Designing a minibinder against Sm protein F

A tyrosine juts from an exposed strand of Sm protein F, a eukaryotic subunit of the spliceosomal Sm ring. Arginines flank it, and on the other side of the strand lies a hydrophobic patch beside a short helix.

Target sequence: MDTVSDINPRPFLEEITRKQIIVRLKWGWELRGVLKSSDQYMNLHMLNTEEYVDGKSRGILGEVLVRCNNVLYIRQCPDEK

The starting minibinder, 78 residues long: PPPFLTIGLIPEDGSHPTILITEKKITKEEIKERIKEVLKEIGEKNYKIFGYDPNEEEYEDLEDLGLDESILEEVLNQ

At the outset, the binder's second strand pairs with the backbone of target L72 and I74, while its first helix covers that tyrosine, Y73. All structures and binding effects here are computed predictions, not experimental findings. Each round starts from the current lead, and its changes are carried forward only where stated.

1. The first round combines I19D, L20Y, E41Q and I42F. In the pairing strand, I19 touches target I7 and F12, and L20 touches Y73; in the helix, E41 bonds to target R24 and Y73, and I42 meets Y73 and R75. Here the changes sharply lower predicted binding. No reliable bound arrangement emerges, plausibly because aspartate puts a charge into the hydrophobic patch.

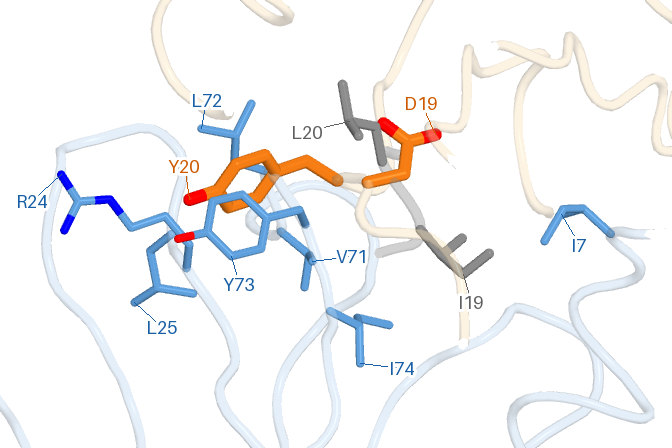
I19D and L20Y, overlaid on the earlier design's pose near target I7, Y73 and I74, with old side chains gray, new ones orange and target residues blue. Each close-up shows one of several predicted models, with close polar atoms joined by dashes; the text goes by what most predictions agree on, which may be fewer bonds.

2. I10A, I19R and F50N replace three strand residues that all touch target I7, with I19 also reaching F12 and F50 reaching V4. The set likely disfavors complex formation strongly. The binder cannot be placed with confidence, and losing so much nonpolar surface around one target residue is a reasonable explanation.

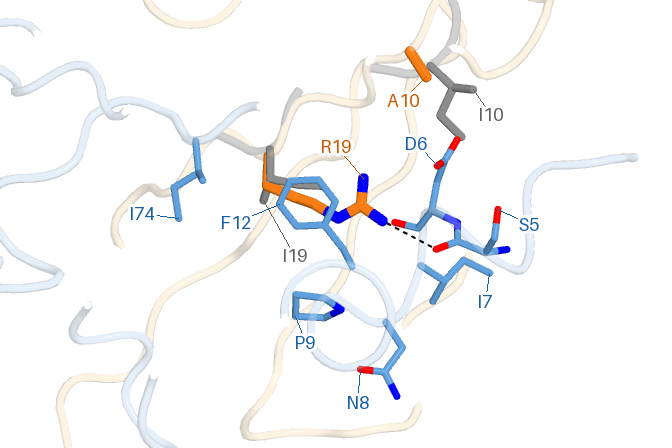
I19R and I10A beside target I7, P9 and F12.

3. Next come I21A, V38I, F50W and Y59D. Binder I21 rests on target M42 and V71, V38 on L72 and Y73, and the two aromatics on the target's N-terminal stretch. The result is likely a far poorer binder than the current lead. With no trustworthy pose and changes this scattered, the cause cannot be located.

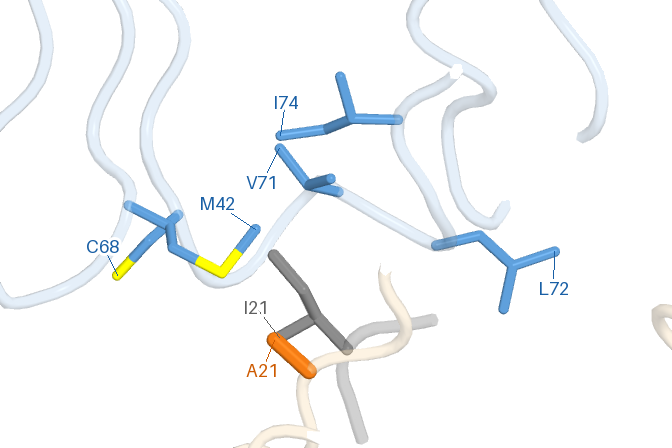
I21A among target M42, C68 and V71.

4. F4Y changes a first-strand ring lying against target Y41, M42 and C68, while V38A and E41L change helix residues facing target L72, Y73 and R24. When these are applied, binding should weaken greatly. The complex is left poorly defined. Leucine cannot make the salt bridge to R24, which may be part of the cost.

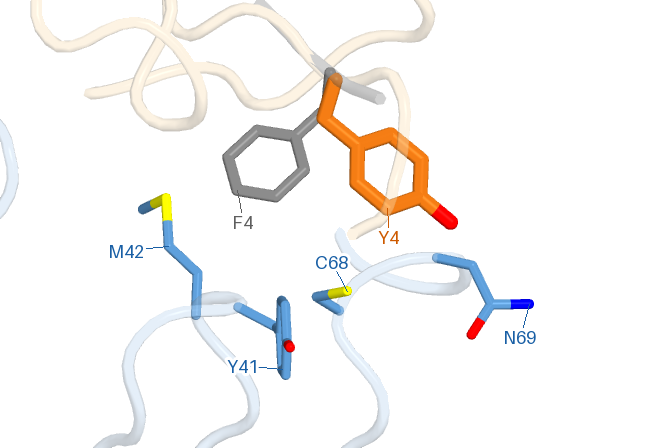
F4Y next to target Y41, M42 and C68.

5. I19L alters the strand residue on target I7 and F12, and Y59Q replaces a fourth-strand tyrosine on target V4 and S5. With both installed, the design is expected to prove a superior binder, and it becomes the current lead. L19 keeps the backbone bond to target I74 and now meets P9 and F12, binder L20 picks up L72, and Q59 only grazes I7. Leucine's shape may suit the patch better, though the two changes are not tested apart.

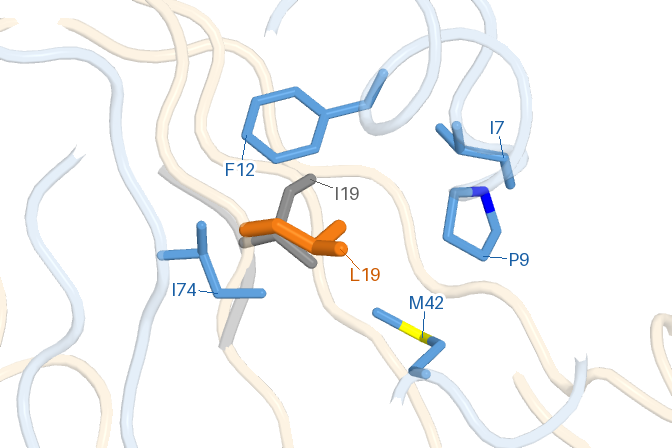
I19L with target P9, F12 and I74.

6. This round makes P2L, E37K and E41D. Binder P2, in a loop, touches target Y41; in the helix, E37 has no lasting contact and E41 bonds to target R24 and Y73. Calculations indicate that the trio favors complex formation, so it is carried forward. D41 retains both bonds and also lies against Y73, as does binder L20, while L2 stays on Y41 and K37 remains free. The shorter acid may let the helix sit more snugly.

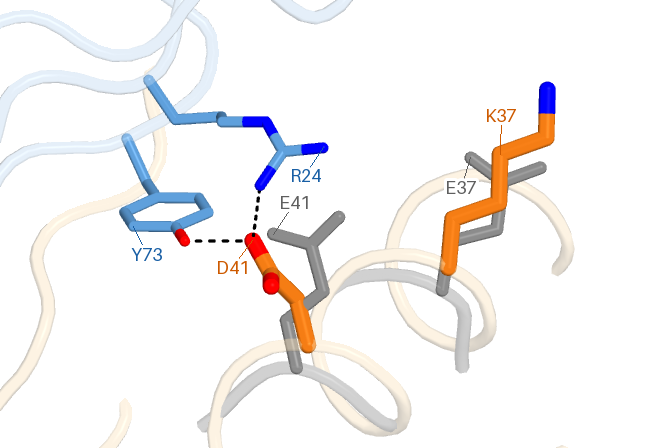
E41D and E37K with target R24 and Y73.

7. H16N, P17M, T18I and I21P run from a loop into the pairing strand. On the target, H16 touches Q76, P17 touches F12, T18 meets Y73 and R75, and I21 covers M42, C68 and V71 while bonding to the L72 backbone. Here the changes raise predicted binding, and all four join the current lead. Proline has no amide hydrogen and the L72 bond disappears, but the binder shifts: its L19 gains target L13 and M42, P54 gains Q40, and N16 joins M17 on F12. Fuller burial of L19 may outweigh the contacts lost, including some at binder positions 2, 4 and 6.

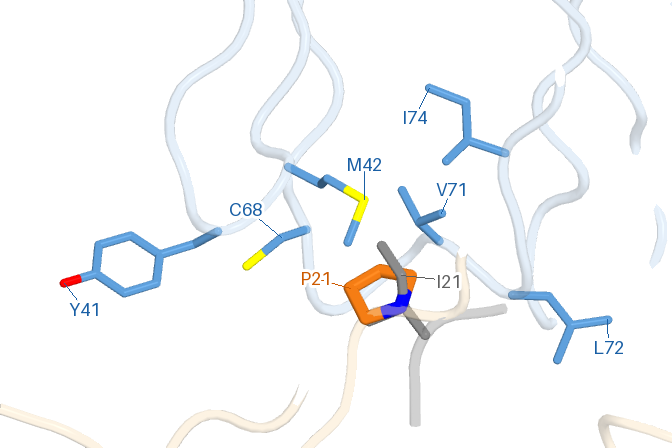
I21P beside target M42, V71 and L72.

8. L5Y and I71D alter first-strand and second-helix residues with no regular partner on the target, and I42V trims one that spans target Y73 and R75. Together they likely disfavor complex formation. V42 reaches only R75, and binder F4 leaves target Y41. Thinner cover over Y73 could explain this, as could a disturbance of the binder's own fold.

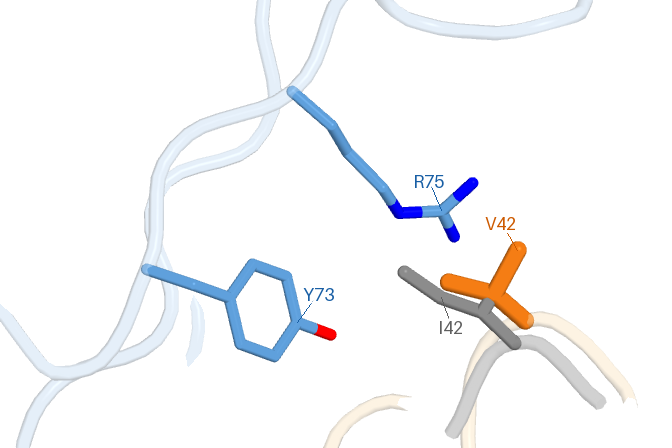
I42V facing target Y73 and R75.

9. The changes are I18F, D41Q, F50L and E57Q. Binder I18 touches target Y73, F50 lies on I7 and P9, and D41 and E57 form salt bridges with R24 and R10. This is likely a much poorer binder than the current lead. F18 adds R75, but Q41 keeps only a hydrogen bond to R24, and L50 and Q57 disengage. Losing two charge pairs and an aromatic contact probably outweighs the gain.

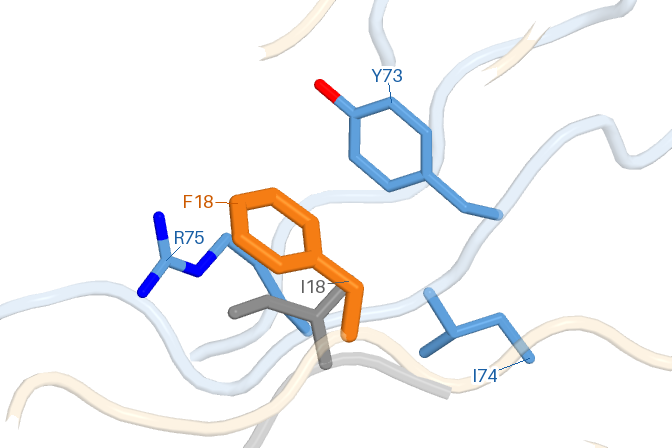
I18F alongside target Y73, I74 and R75.

10. V38Y enlarges a helix residue on target Y73, and Q59I replaces a strand residue on target I7. With these applied, the association should weaken markedly. Y38 still meets Y73 and I59 moves to N8 and P9, while binder F4 and N55 lose their packing against target Y41, and binder R34 leaves L72. The bulky ring may displace the helix, but either change could be responsible.

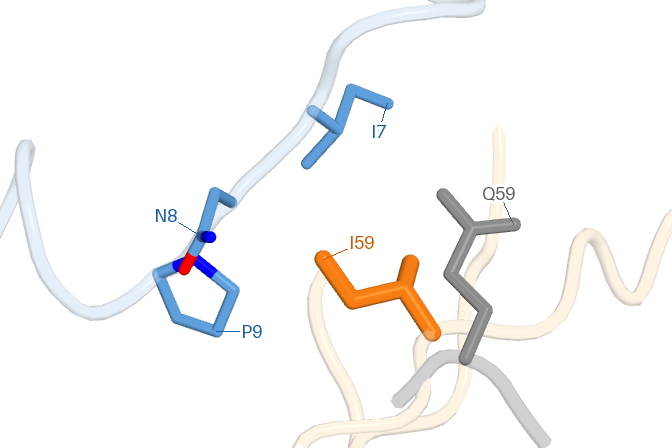
Q59I near target I7, N8 and P9.

11. F4V, T6D and M17Y change residues that touch target Y41, M42 and F12, respectively. Once they are installed, the design is predicted to be a far inferior binder. Y17 stays on F12, but V4 loses its partner and D6 merely brushes P9 and M42. Valine is probably too short, and a carboxylate is a poor match for those nonpolar neighbors.

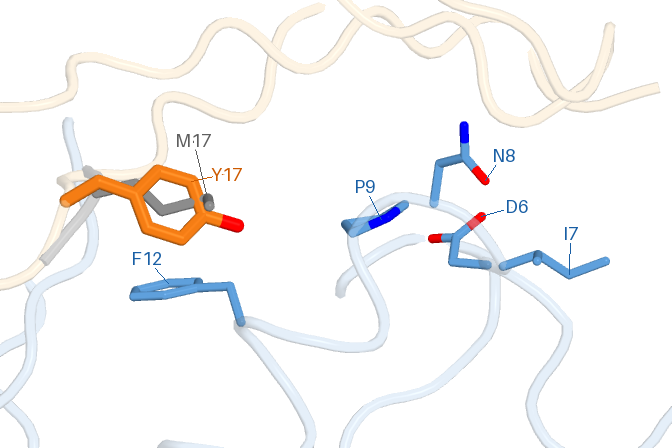
M17Y with target P9 and F12.

12. F4Y, L19M, D41N and F50L arrive together. Binder F4 touches target Y41, L19 sits among P9, F12, L13 and M42, D41 holds R24 and Y73, and F50 covers I7 and P9. The calculations indicate that this set heavily disfavors complex formation. Y4 comes off Y41, M19 misses L13, L50 misses P9, and N41 trades the salt bridge for a hydrogen bond. Several separate losses seem to add up.

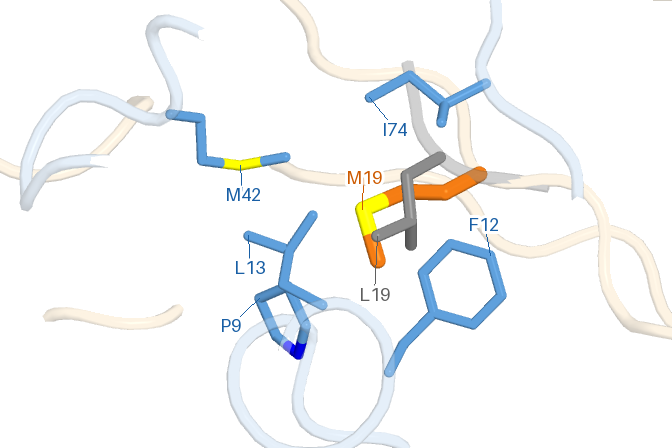
L19M among target P9, F12, L13 and M42.

13. F4Y and N55D alter a strand and a loop residue on target Y41, and T6N alters one on target M42. They keep predicted binding about steady, and the current lead stands. Y4 and D55 preserve the Y41 contacts, and N6 adds a hydrogen bond to the target's Q40 backbone. This edge appears to tolerate conservative polar changes, so F4Y alone is unlikely to explain rounds 4 and 12.

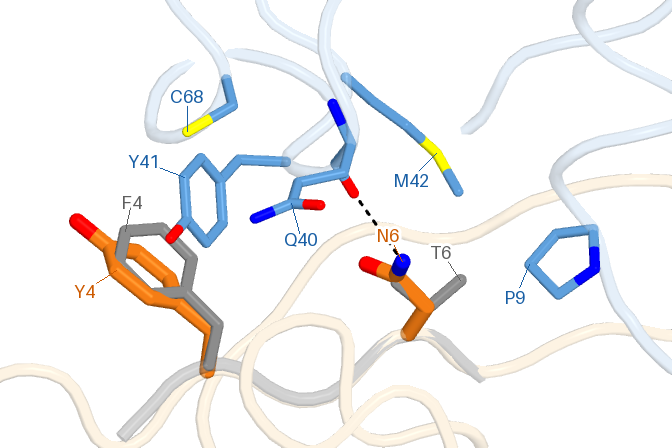
T6N and F4Y beside target Q40, Y41 and M42.

14. F50I, Y52N, E57D and Q59K rework the third and fourth strands, where the old residues collectively cover target I7, N8, P9 and R10. The combination likely disfavors complex formation by a wide margin. I50 stays engaged and N52 moves to R10, but D57 and K59 let go, and binder P54 leaves target Q40 and Y41. Aspartate may be too short for the R10 bridge, and two aromatic surfaces are gone as well.

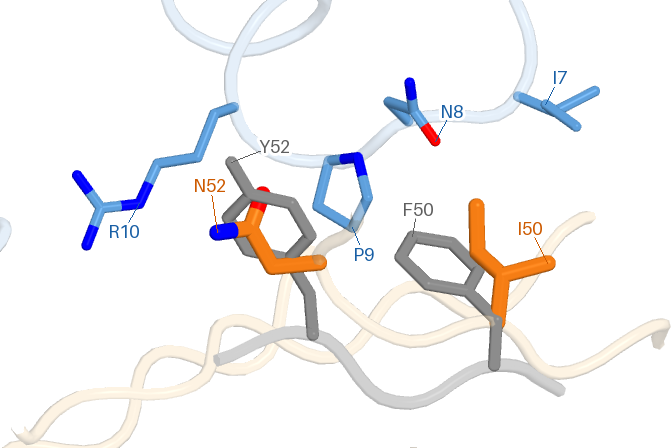
Y52N and F50I along target I7, N8, P9 and R10.

15. M17P, I18P and K37E replace residues that in the current lead touch target F12, Y73 and L72, while I71D changes one with no stable contact. The variant is likely a far poorer binder. It finds no convincing pose, perhaps because consecutive prolines distort the entry to the pairing strand.

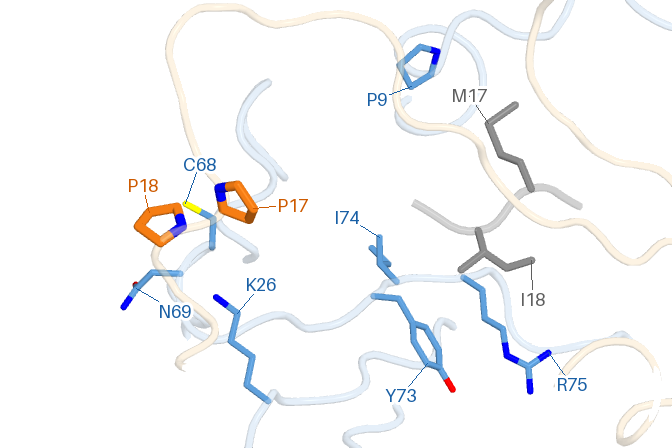
M17P and I18P, overlaid on the earlier design's pose near target Y73, I74 and R75.

16. This round brings L20V, K48L, F50L and E57R. Binder L20 touches target Y73, F50 covers I7 and P9, E57 pairs with R10, and third-strand K48 has no consistent partner. When these are applied, binding should weaken substantially. The binder shifts, V20 and L50 make only glancing contacts, and neither L48 nor R57 engages. Smaller side chains and a positive charge facing R10 are plausible causes, and a new bridge from binder E23 to target K26 does not compensate.

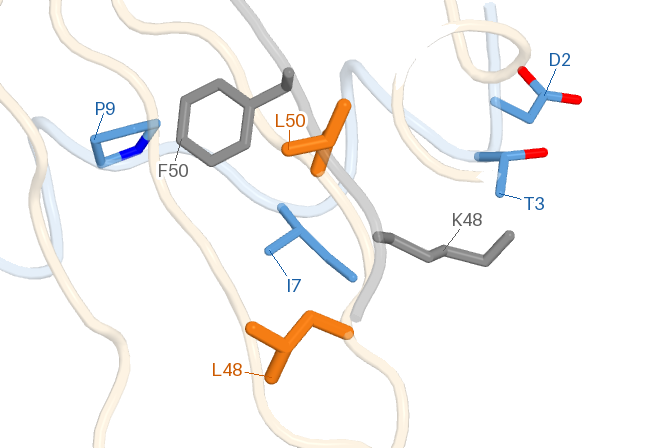
F50L and K48L with target T3, I7 and P9.

17. N16S and M17R change the loop on target F12 and Q76, while E57F and Q59R change the partners of target R10 and I7. With all four installed, the design is expected to be a much inferior binder. No dependable complex is predicted. The new arginines replace residues that lie on hydrophobic side chains, which may compound the loss of the acid opposite R10.

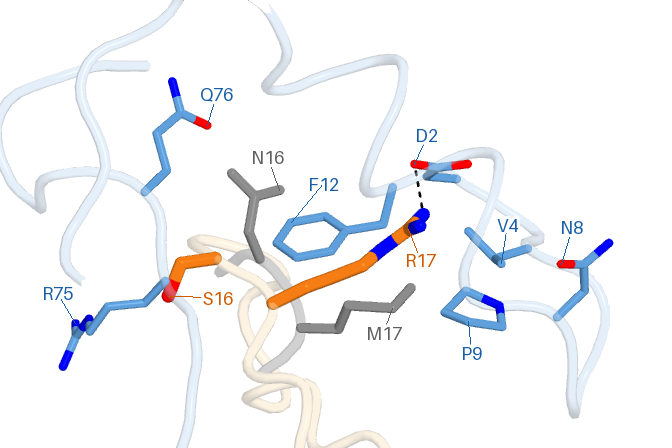
M17R and N16S near target F12 and Q76.

18. L19F and F50W enlarge two residues, the first nestled among target P9, F12, L13 and M42, the second lying on I7 and P9. Calculations indicate that the pair strongly disfavors complex formation. F19 keeps its backbone bond but loses L13, and W50 exchanges P9 for target V4. Both remain hydrophobic, which suggests that the problem is size or shape.

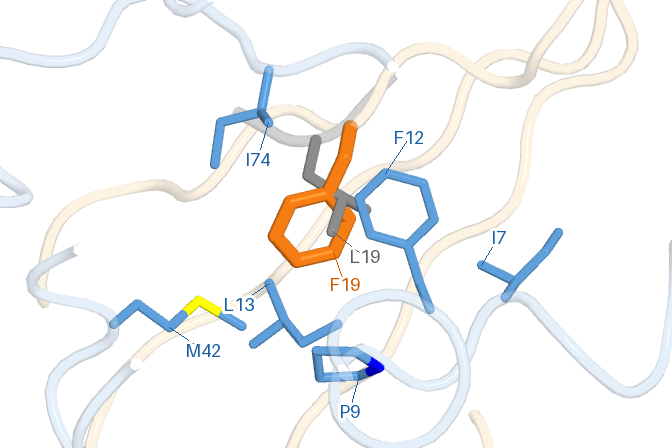
L19F among target P9, F12, L13 and M42.

19. T6N, D41Y and N55F replace the binder's contact with target M42, its bonds to R24 and Y73, and its hydrogen bond to Y41, respectively. Here the changes greatly lower predicted binding. N6 stays on M42, the new tyrosine lies across target R24, L72 and Y73, and F55 meets target Q40 and Y41. Added packing apparently cannot replace the salt bridge and hydrogen bonds.

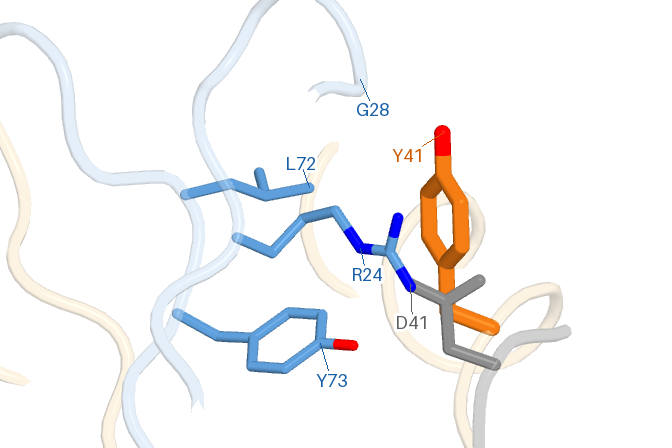
D41Y facing target R24, L72 and Y73.

The best design overall is the one from round 7, which carries P2L, H16N, P17M, T18I, I19L, I21P, E37K, E41D and Y59Q. Its interface is modelled with confidence, and it is predicted to bind far better than the starting design.

Final sequence: PLPFLTIGLIPEDGSNMILLPTEKKITKEEIKERIKKVLKDIGEKNYKIFGYDPNEEEQEDLEDLGLDESILEEVLNQ

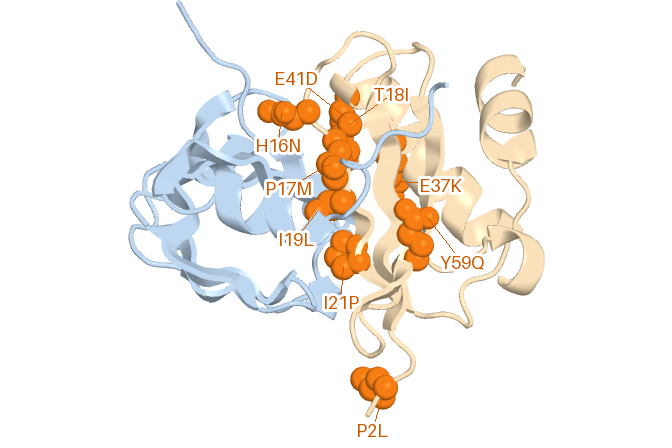
The whole final complex, with the target pale blue, the binder pale orange and side chains that differ from the start as orange spheres.

Because every round bundles several changes, the preferences at single positions are inferences. The predictions favor a strand paired with target I74, with leucine at binder position 19 filling the patch formed by P9, F12, L13 and M42. Around it, binder N16 and M17 cover F12, while F50 and Y52 lie along target I7 to P9. Proline is accepted at position 21, at least alongside its companion changes. On the other face, target Y73 is best surrounded by aliphatic side chains at binder positions 18, 20, 38 and 42.

At the rim, the predictions favor two acids of suitable length: aspartate at 41 for target R24, and glutamate at 57 for target R10. Binder positions 4, 6 and 55 allow conservative polar changes. They argue against charge or extra bulk at 19, against neutralizing either acid, and against replacing F50, since every variant that does one of these things is predicted to bind far worse.